# Shaping a nanobody against methylglyoxal synthase

The starting design was a 117-residue nanobody with no reliably predicted position on its target, methylglyoxal synthase from Yersinia pestis bv. Antiqua. All structures and binding effects described here were computed, and none were measured.

Target sequence: MELTTRTIAARKHIALVSHDHCKKSLLAWVMENRDLLAQHELYATGTTGNLVQKATGIDVHCLLSGPMGGDQEVGALISEKKIDILIFFWDPLNAVPHDPDVKALLRLATVWNIPVATNRSTADFLIGSTLFSSEVTIAIPDYDRYMQQRLDLK

Starting nanobody: QLQLVESGGGLVQAGGSMRLSCAASGSVSSDVAGWHRQAPGKQRELVAAIKGGETDYDDSVKGRFTISRDNTKNTVYLQMNSLKVEDTAVYYCARYVSVYLLILRYWGQGTQVTVSS

Predicted starting complex, target first:
Amino acid sequence: MELTTRTIAARKHIALVSHDHCKKSLLAWVMENRDLLAQHELYATGTTGNLVQKATGIDVHCLLSGPMGGDQEVGALISEKKIDILIFFWDPLNAVPHDPDVKALLRLATVWNIPVATNRSTADFLIGSTLFSSEVTIAIPDYDRYMQQRLDLK
Amino acid sequence: QLQLVESGGGLVQAGGSMRLSCAASGSVSSDVAGWHRQAPGKQRELVAAIKGGETDYDDSVKGRFTISRDNTKNTVYLQMNSLKVEDTAVYYCARYVSVYLLILRYWGQGTQVTVSS
């Protein structure tokens, strides 16, 4: 795959995604880091967005609920280069009907080379990094070139 | 290519009802569809979504709006009841299509809904 670069601004666009069993943990992490997170743009699926707004006073872009295709909406935003960081707390020990959607979302975040935290410990490492509030250049797939090659060869 | 055509908007009195339709054409199907709205001076916001047979709604429209889908016509509907002046907005339908390496979001051109007091 041919690569290109993307510049991510210091003010990050952060997607907050949580399955039901992890909402308390995600909310606790957001509350503990409220002042730093308030300097960024927050997006959240379903009721997580409402809970974060209520608890912190931070405006949150509220997206579809996870069961209703919130993964698809977050995935579309990642594909459009509108999400810079994915915080996705999920419980792999409690199998739910949406397990394939989780894998698809994580695959997209990996393909588009954005930082992902699937647990509290990783989220703490991310928010503690100097890069969290700094301009960063990352490598991403050159999708336009890939699609042109696909049309020409396949 | 997926093309979305919205219809059904217009002028309605507060307390009234209206049904929006979003017909999709093209060779690609989508499991997830949604309705968004944009009021004057505001950002576009989610109103309702449907995935398979499951639905979800913004709190401001719960109990008043119903999203549904007819897969045989590839059409998504938004039934709006007990309309309020604050429901006045341009309504957009959205569809999501998974393609290798990305998810594409398609928007309709929008339909105006105006609720008069």

Residues are numbered sequentially along each chain, without an antibody numbering scheme. Each variant was made from the template, meaning the best design up to that point.

## 1. E54->M and L104->Y

Scoring of E54->M with L104->Y placed the pair level with the starting design, an equally poor prediction. The substitutions removed a negative charge from the binder's CDR2 loop and added an aromatic ring to CDR3. Neither design had a dependable pose from which to read contacts, and the template stayed unchanged.

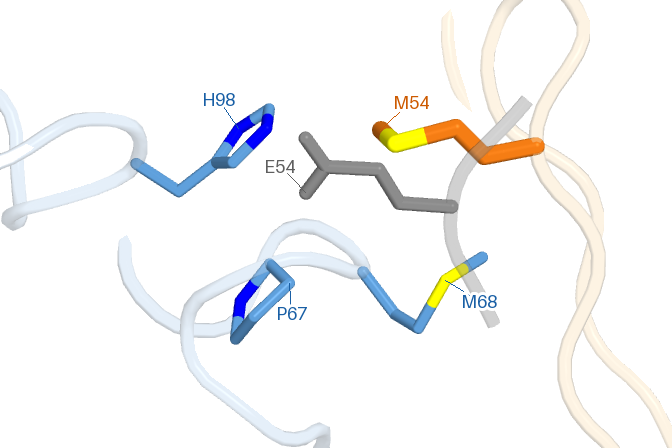
E54->M, with the old side chain in gray, the new one in orange, and target residues P67, M68 and H98 in blue. Only one of the repeated predictions is pictured each time, with dashes for its possible hydrogen bonds; only those that persist from model to model count as bonds in the text.

## 2. E54->I and L101->Y

In the modelled complex, E54->I with L101->Y was an affinity-neutral change. A branched hydrophobic residue in CDR2 and a larger, aromatic one in CDR3 left the nanobody's placement just as uncertain. Neither was kept.

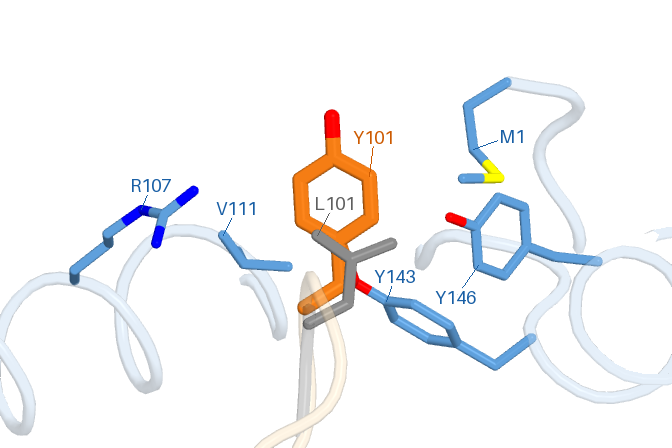
L101->Y with target residues M1, R107, V111, Y143 and Y146.

## 3. K51->Y and E54->L

The prediction flagged K51->Y with E54->L as probably indistinguishable from the template. Trading two CDR2 charges for more hydrophobic side chains produced no convincing binding arrangement, and the pair was dropped.

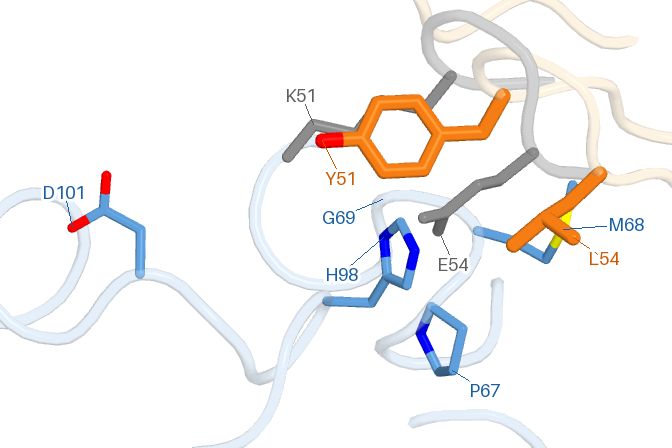
K51->Y and E54->L with target residues P67, M68, G69, H98 and D101.

## 4. L101->Y

No effect on affinity was expected from L101->Y alone. Tyrosine offered a ring for packing and a hydroxyl for hydrogen bonding, but the binder still had no settled position. The template kept its leucine.

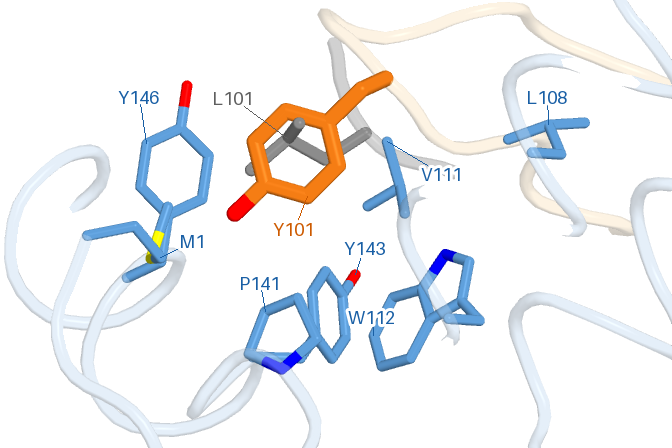
L101->Y with target residues including L108, V111, W112, Y143 and Y146.

## 5. L101->Y and L102->T

Combining L101->Y with L102->T gave a computed ranking as poor as the template's. Placing a smaller, polar residue beside the tyrosine made CDR3 less greasy without resolving where it sat. Both substitutions were discarded.

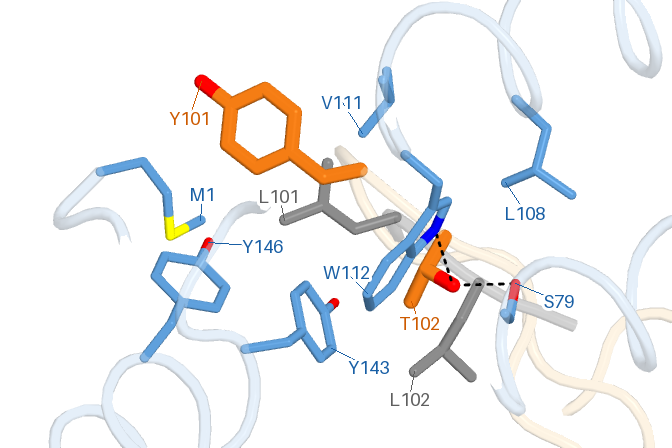
L101->Y and L102->T with target residues including S79, L108, V111 and W112.

## 6. Y96->K and R105->K

For the binder in complex with the target, Y96->K with R105->K was predicted to be affinity-neutral. CDR3 lost a ring and gained a positive charge, but the pose remained too doubtful to interpret. The starting design remained the template.

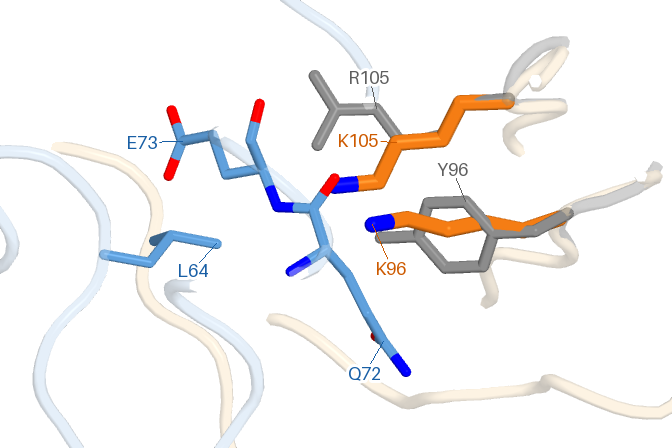
Y96->K and R105->K with target residues L64, Q72 and E73, the old binder overlaid on the new pose.

## 7. V99->I and R105->F

V99->I with R105->F was flagged as probably no different from the template in predicted binding. Both substitutions made CDR3 more hydrophobic, yet no trustworthy interface emerged, and neither was carried forward.

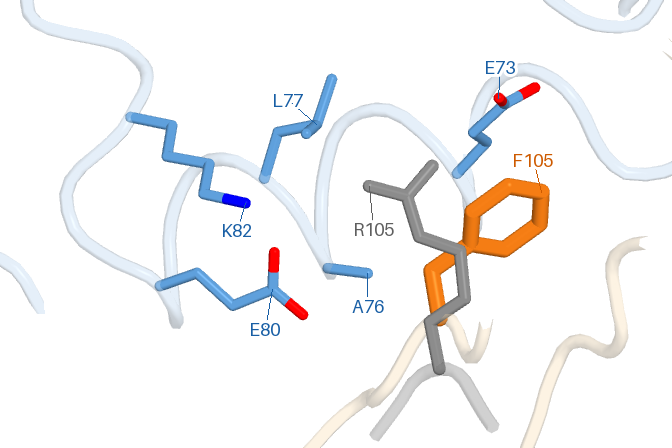
R105->F with target residues E73, A76, L77, E80 and K82.

## 8. D56->Y and Y96->N

D56->Y with Y96->N had no expected effect on affinity. The pair put a ring in place of an acid in CDR2 and a small amide in place of a ring in CDR3. The binder's position was still unresolved, so the template stood.

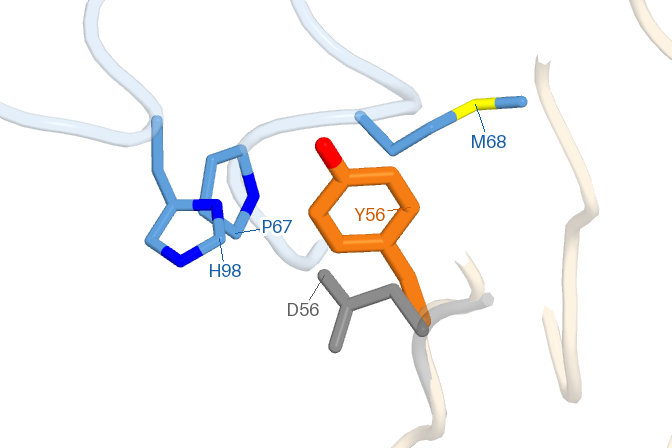
D56->Y with target residues P67, M68 and H98, the old binder overlaid on the new pose.

## 9. L101->S

Scoring of L101->S placed its predicted binding above the template's. The nanobody now had a credible pose, although the new serine itself only grazed target Q72.

Its neighbours did more. Binder L102 lay against target G75 and A76, while binder I103 packed against target G69 and Q72 and made a backbone-to-backbone hydrogen bond with the latter. In CDR2, K51 and D56 both rested on target M68.

The serine's slight contact does not explain the gain. A small polar residue may have helped this version of CDR3 adopt a suitable shape, where leucine and tyrosine had not. L101->S was carried forward in the new template.

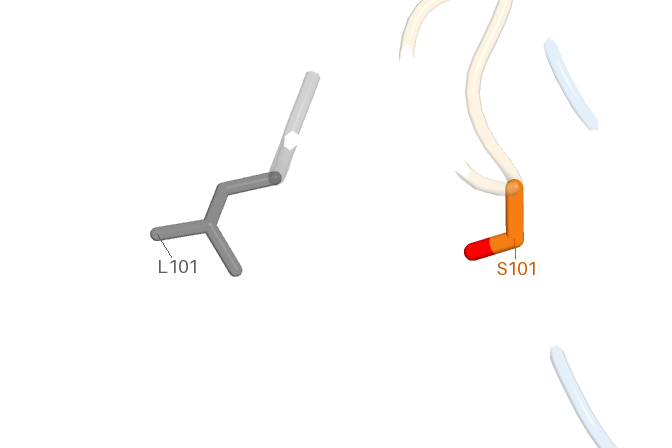
L101->S, with the old binder overlaid on the new pose and no target residue near enough to draw.

## 10. S101->L and I103->R

In the modelled complex, S101->L with I103->R was roughly affinity-neutral. The restored leucine packed against target A104, replacing serine's light touch on target Q72. Binder R103 kept the isoleucine's packing and backbone bond, and added hydrogen bonds to target Q72 and the backbone of target M68. Meanwhile, binder L102 lost its contact with target A76.

Gains and losses may have cancelled. The pose also survived the return of leucine, so serine at binder position 101 was not essential in every context. The template was unchanged.

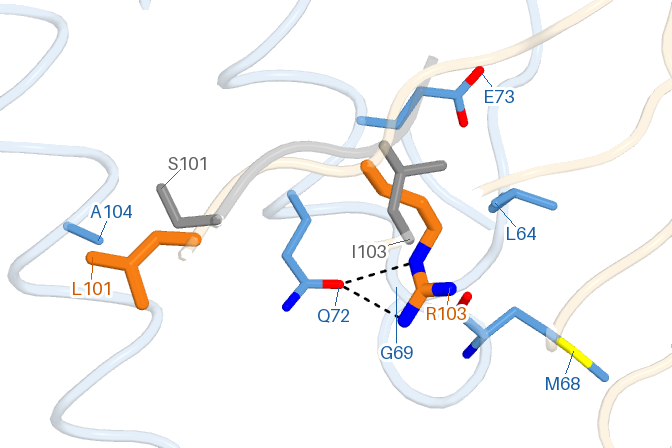
I103->R and S101->L with target residues L64, M68, G69, Q72, E73 and A104.

## 11. K51->H and L102->W

The prediction flagged K51->H with L102->W as probably far looser than the template. Binder K51 had hydrogen-bonded to the backbone of target P67 and leaned on target M68, while binder L102 had covered target G75 and A76. After the substitutions, no reliable pose remained.

Glycine and alanine let a partner approach a helix closely, and tryptophan may have been too bulky for that fit. Histidine also lacks lysine's reach. Either could have been responsible, and both were dropped.

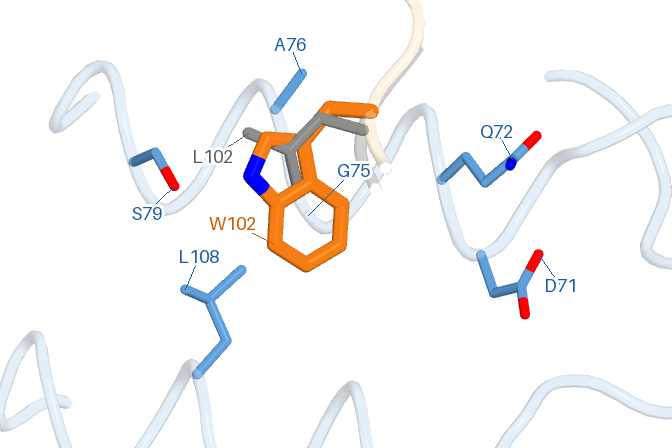
L102->W with target residues D71, Q72, G75, A76, S79 and L108.

## 12. D56->E and L104->Y

The expected effect of D56->E with L104->Y on affinity was strongly beneficial. Binder E56, one carbon longer than aspartate, kept the hydrogen bond to target S65 and the packing on target M68. Binder L104 had only brushed target A76 and E80, whereas tyrosine packed against both.

The broad ring plausibly covered these successive helical turns better, though its contribution cannot be separated from the glutamate's. L104->Y had brought no improvement alongside E54->M in variant 1, suggesting that any benefit depended on the surrounding sequence. Both D56->E and L104->Y joined the template.

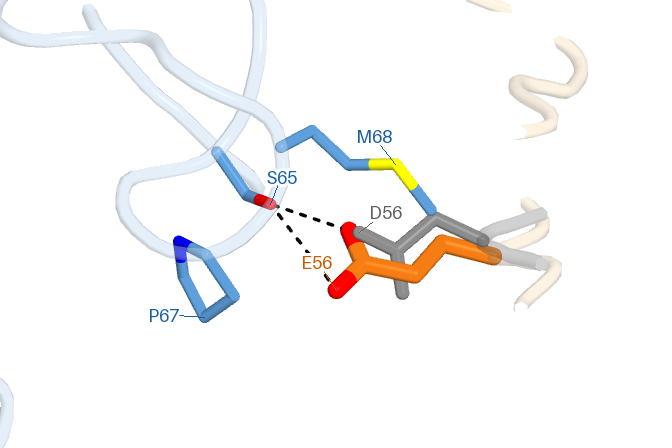
D56->E with target residues S65, P67 and M68.

## 13. K51->M and Y96->I

Scoring of K51->M with Y96->I put predicted binding far below the template's. Methionine still packed on target M68, as lysine had. Binder Y96 had spanned target L64 and E73, but the smaller isoleucine met target Q72 and E73, and the pose shifted.

Binder Y100 gained contacts with target M147 and R150, and binder L102 reached target L108. In exchange, binder V32 left target L64, binder Q43 left target D59, and binder E56 lost its hydrogen bond to target S65. The new contacts apparently could not make up for those lost along this target loop. Neither substitution was kept.

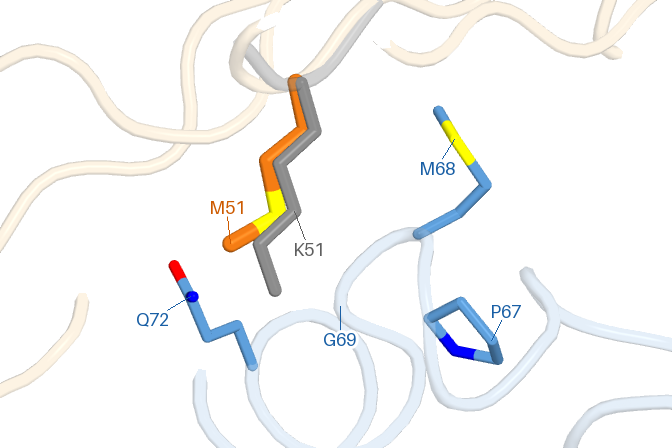
K51->M with target residues P67, M68, G69 and Q72, the old binder overlaid on the new pose.

## 14. A33->M and I103->L

For the binder in complex with the target, A33->M with I103->L was predicted to enhance affinity. Position 33, in CDR1, made no consistent target contact before or after. Binder L103 retained the packing on target G69 and Q72 and the backbone bond to Q72, but gave up isoleucine's contact with target E73.

Elsewhere, binder L46 gained packing on target L64 and binder L102 on target L108, while binder D58 lost a hydrogen bond to target N50. Leucine branches farther from the backbone than isoleucine, which may have let the surfaces settle into these hydrophobic contacts. Methionine could also have helped from within the nanobody. Both substitutions entered the template.

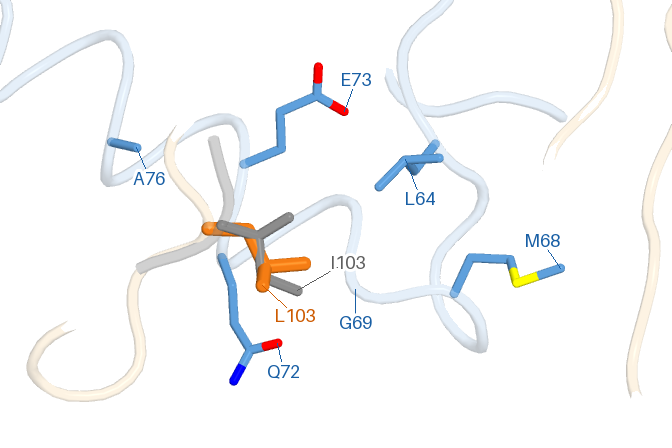
I103->L with target residues L64, M68, G69, Q72, E73 and A76.

## 15. E56->D and L103->V

E56->D with L103->V was flagged in the prediction as probably much looser than the template. Both side chains became shorter, and the binder could no longer be placed with confidence. Previously, binder E56 had engaged target S65 and M68, and binder L103 had engaged target G69 and Q72.

Aspartate had been compatible with a defined pose in variant 9, which casts some suspicion on valine and its shorter reach. It was not tested alone, however. The template stayed as it was.

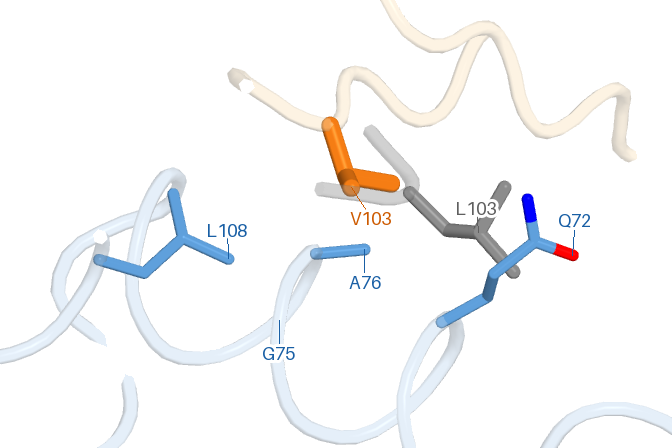
L103->V with target residues Q72, G75, A76 and L108, the old binder overlaid on the new pose.

## 16. L102->H and L103->V

The computed effect of L102->H with L103->V on affinity was strongly detrimental, and the pose again became uncertain. Binder L102 had sat against target G75, A76 and L108, a nonpolar patch that probably suited histidine poorly. Valine may also have disturbed the fit against target G69 and Q72. The two effects could not be separated, and both leucines were retained.

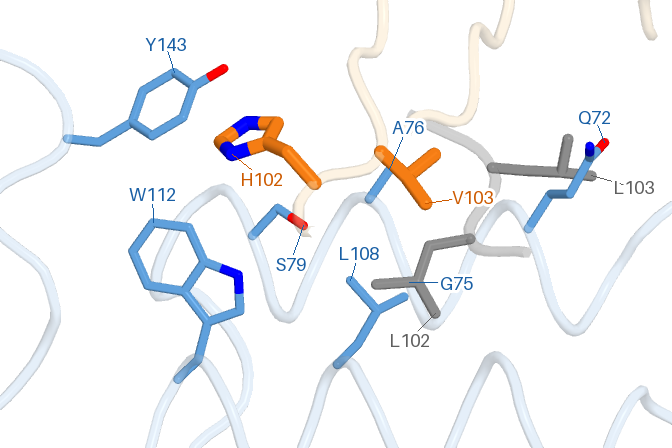
L103->V and L102->H with target residues including Q72, G75, A76 and L108, the old binder overlaid on the new pose.

## 17. S101->I and Y104->I

Scoring of S101->I with Y104->I placed the pair far below the template in predicted binding. Binder S101 had by now formed a backbone hydrogen bond to target Q72, which isoleucine exchanged for packing on target A104 and L108. Binder L102 lost its own contact with L108.

Binder Y104 had packed on target A76 and E80 and hydrogen-bonded to target S79. Isoleucine, with neither ring nor hydroxyl, only skimmed the first two and lost the bond. The added hydrophobic contacts seemingly did not repay these losses, and the pair was dropped.

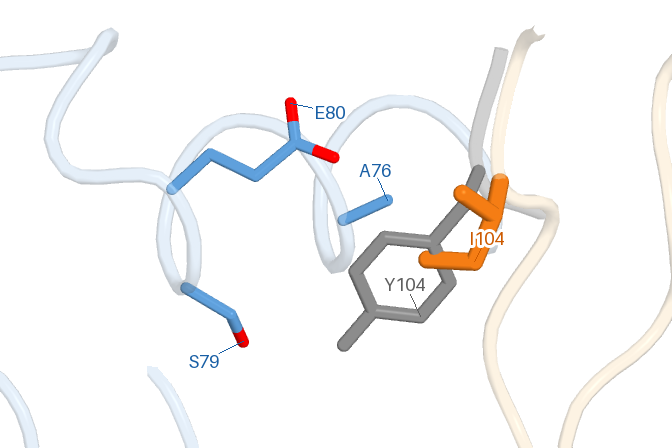
Y104->I with target residues A76, S79 and E80.

## The final design

Variant 14 was the best overall, with predicted binding far better than that of the starting design. It carried A33->M, D56->E, L101->S, I103->L and L104->Y, and its interface was modelled with confidence.

Final nanobody: QLQLVESGGGLVQAGGSMRLSCAASGSVSSDVMGWHRQAPGKQRELVAAIKGGETEYDDSVKGRFTISRDNTKNTVYLQMNSLKVEDTAVYYCARYVSVYSLLYRYWGQGTQVTVSS

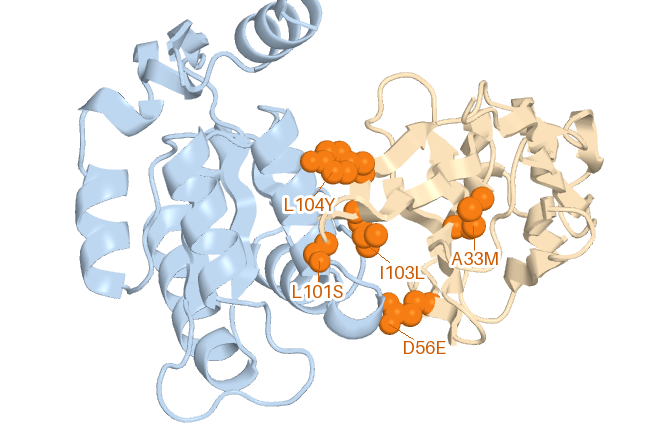
The final complex, with the target in pale blue, the binder in pale orange, and side chains that differ from the start as orange spheres.

## What this target wants from a binder

The predictions favor a CDR3 fitted closely to the target's helical stretch from Q72 to E80. Leucine suits binder position 102, against target G75, A76 and L108. It also suits position 103, where it packs on target G69 and Q72 and pairs backbones with Q72. Tyrosine at binder position 104 covers target A76 and E80 and hydrogen-bonds to S79, while binder R105 supplies the positive charge for a salt bridge with target E73. Serine at binder position 101 was the only substitution shown to help on its own, although leucine was tolerated there alongside R103.

The favored design also holds the target's stretch from H61 to M68. Binder V32, L46 and Y96 provide hydrophobic packing around target L64, and binder Q43 hydrogen-bonds to target H61. Two long polar binder residues, K51 and E56, rest on target M68 while bonding to the target's P67 backbone and S65, respectively.

The warnings all come from paired substitutions, so individual blame is uncertain. The predictions disfavored binders with tryptophan or histidine at 102, valine at 103, isoleucine at both 101 and 104, histidine or methionine at 51, or isoleucine at 96. They favored adding close packing while preserving the hold on target L64, S65 and Q72, and new contacts elsewhere did not rescue variants that gave up part of that hold.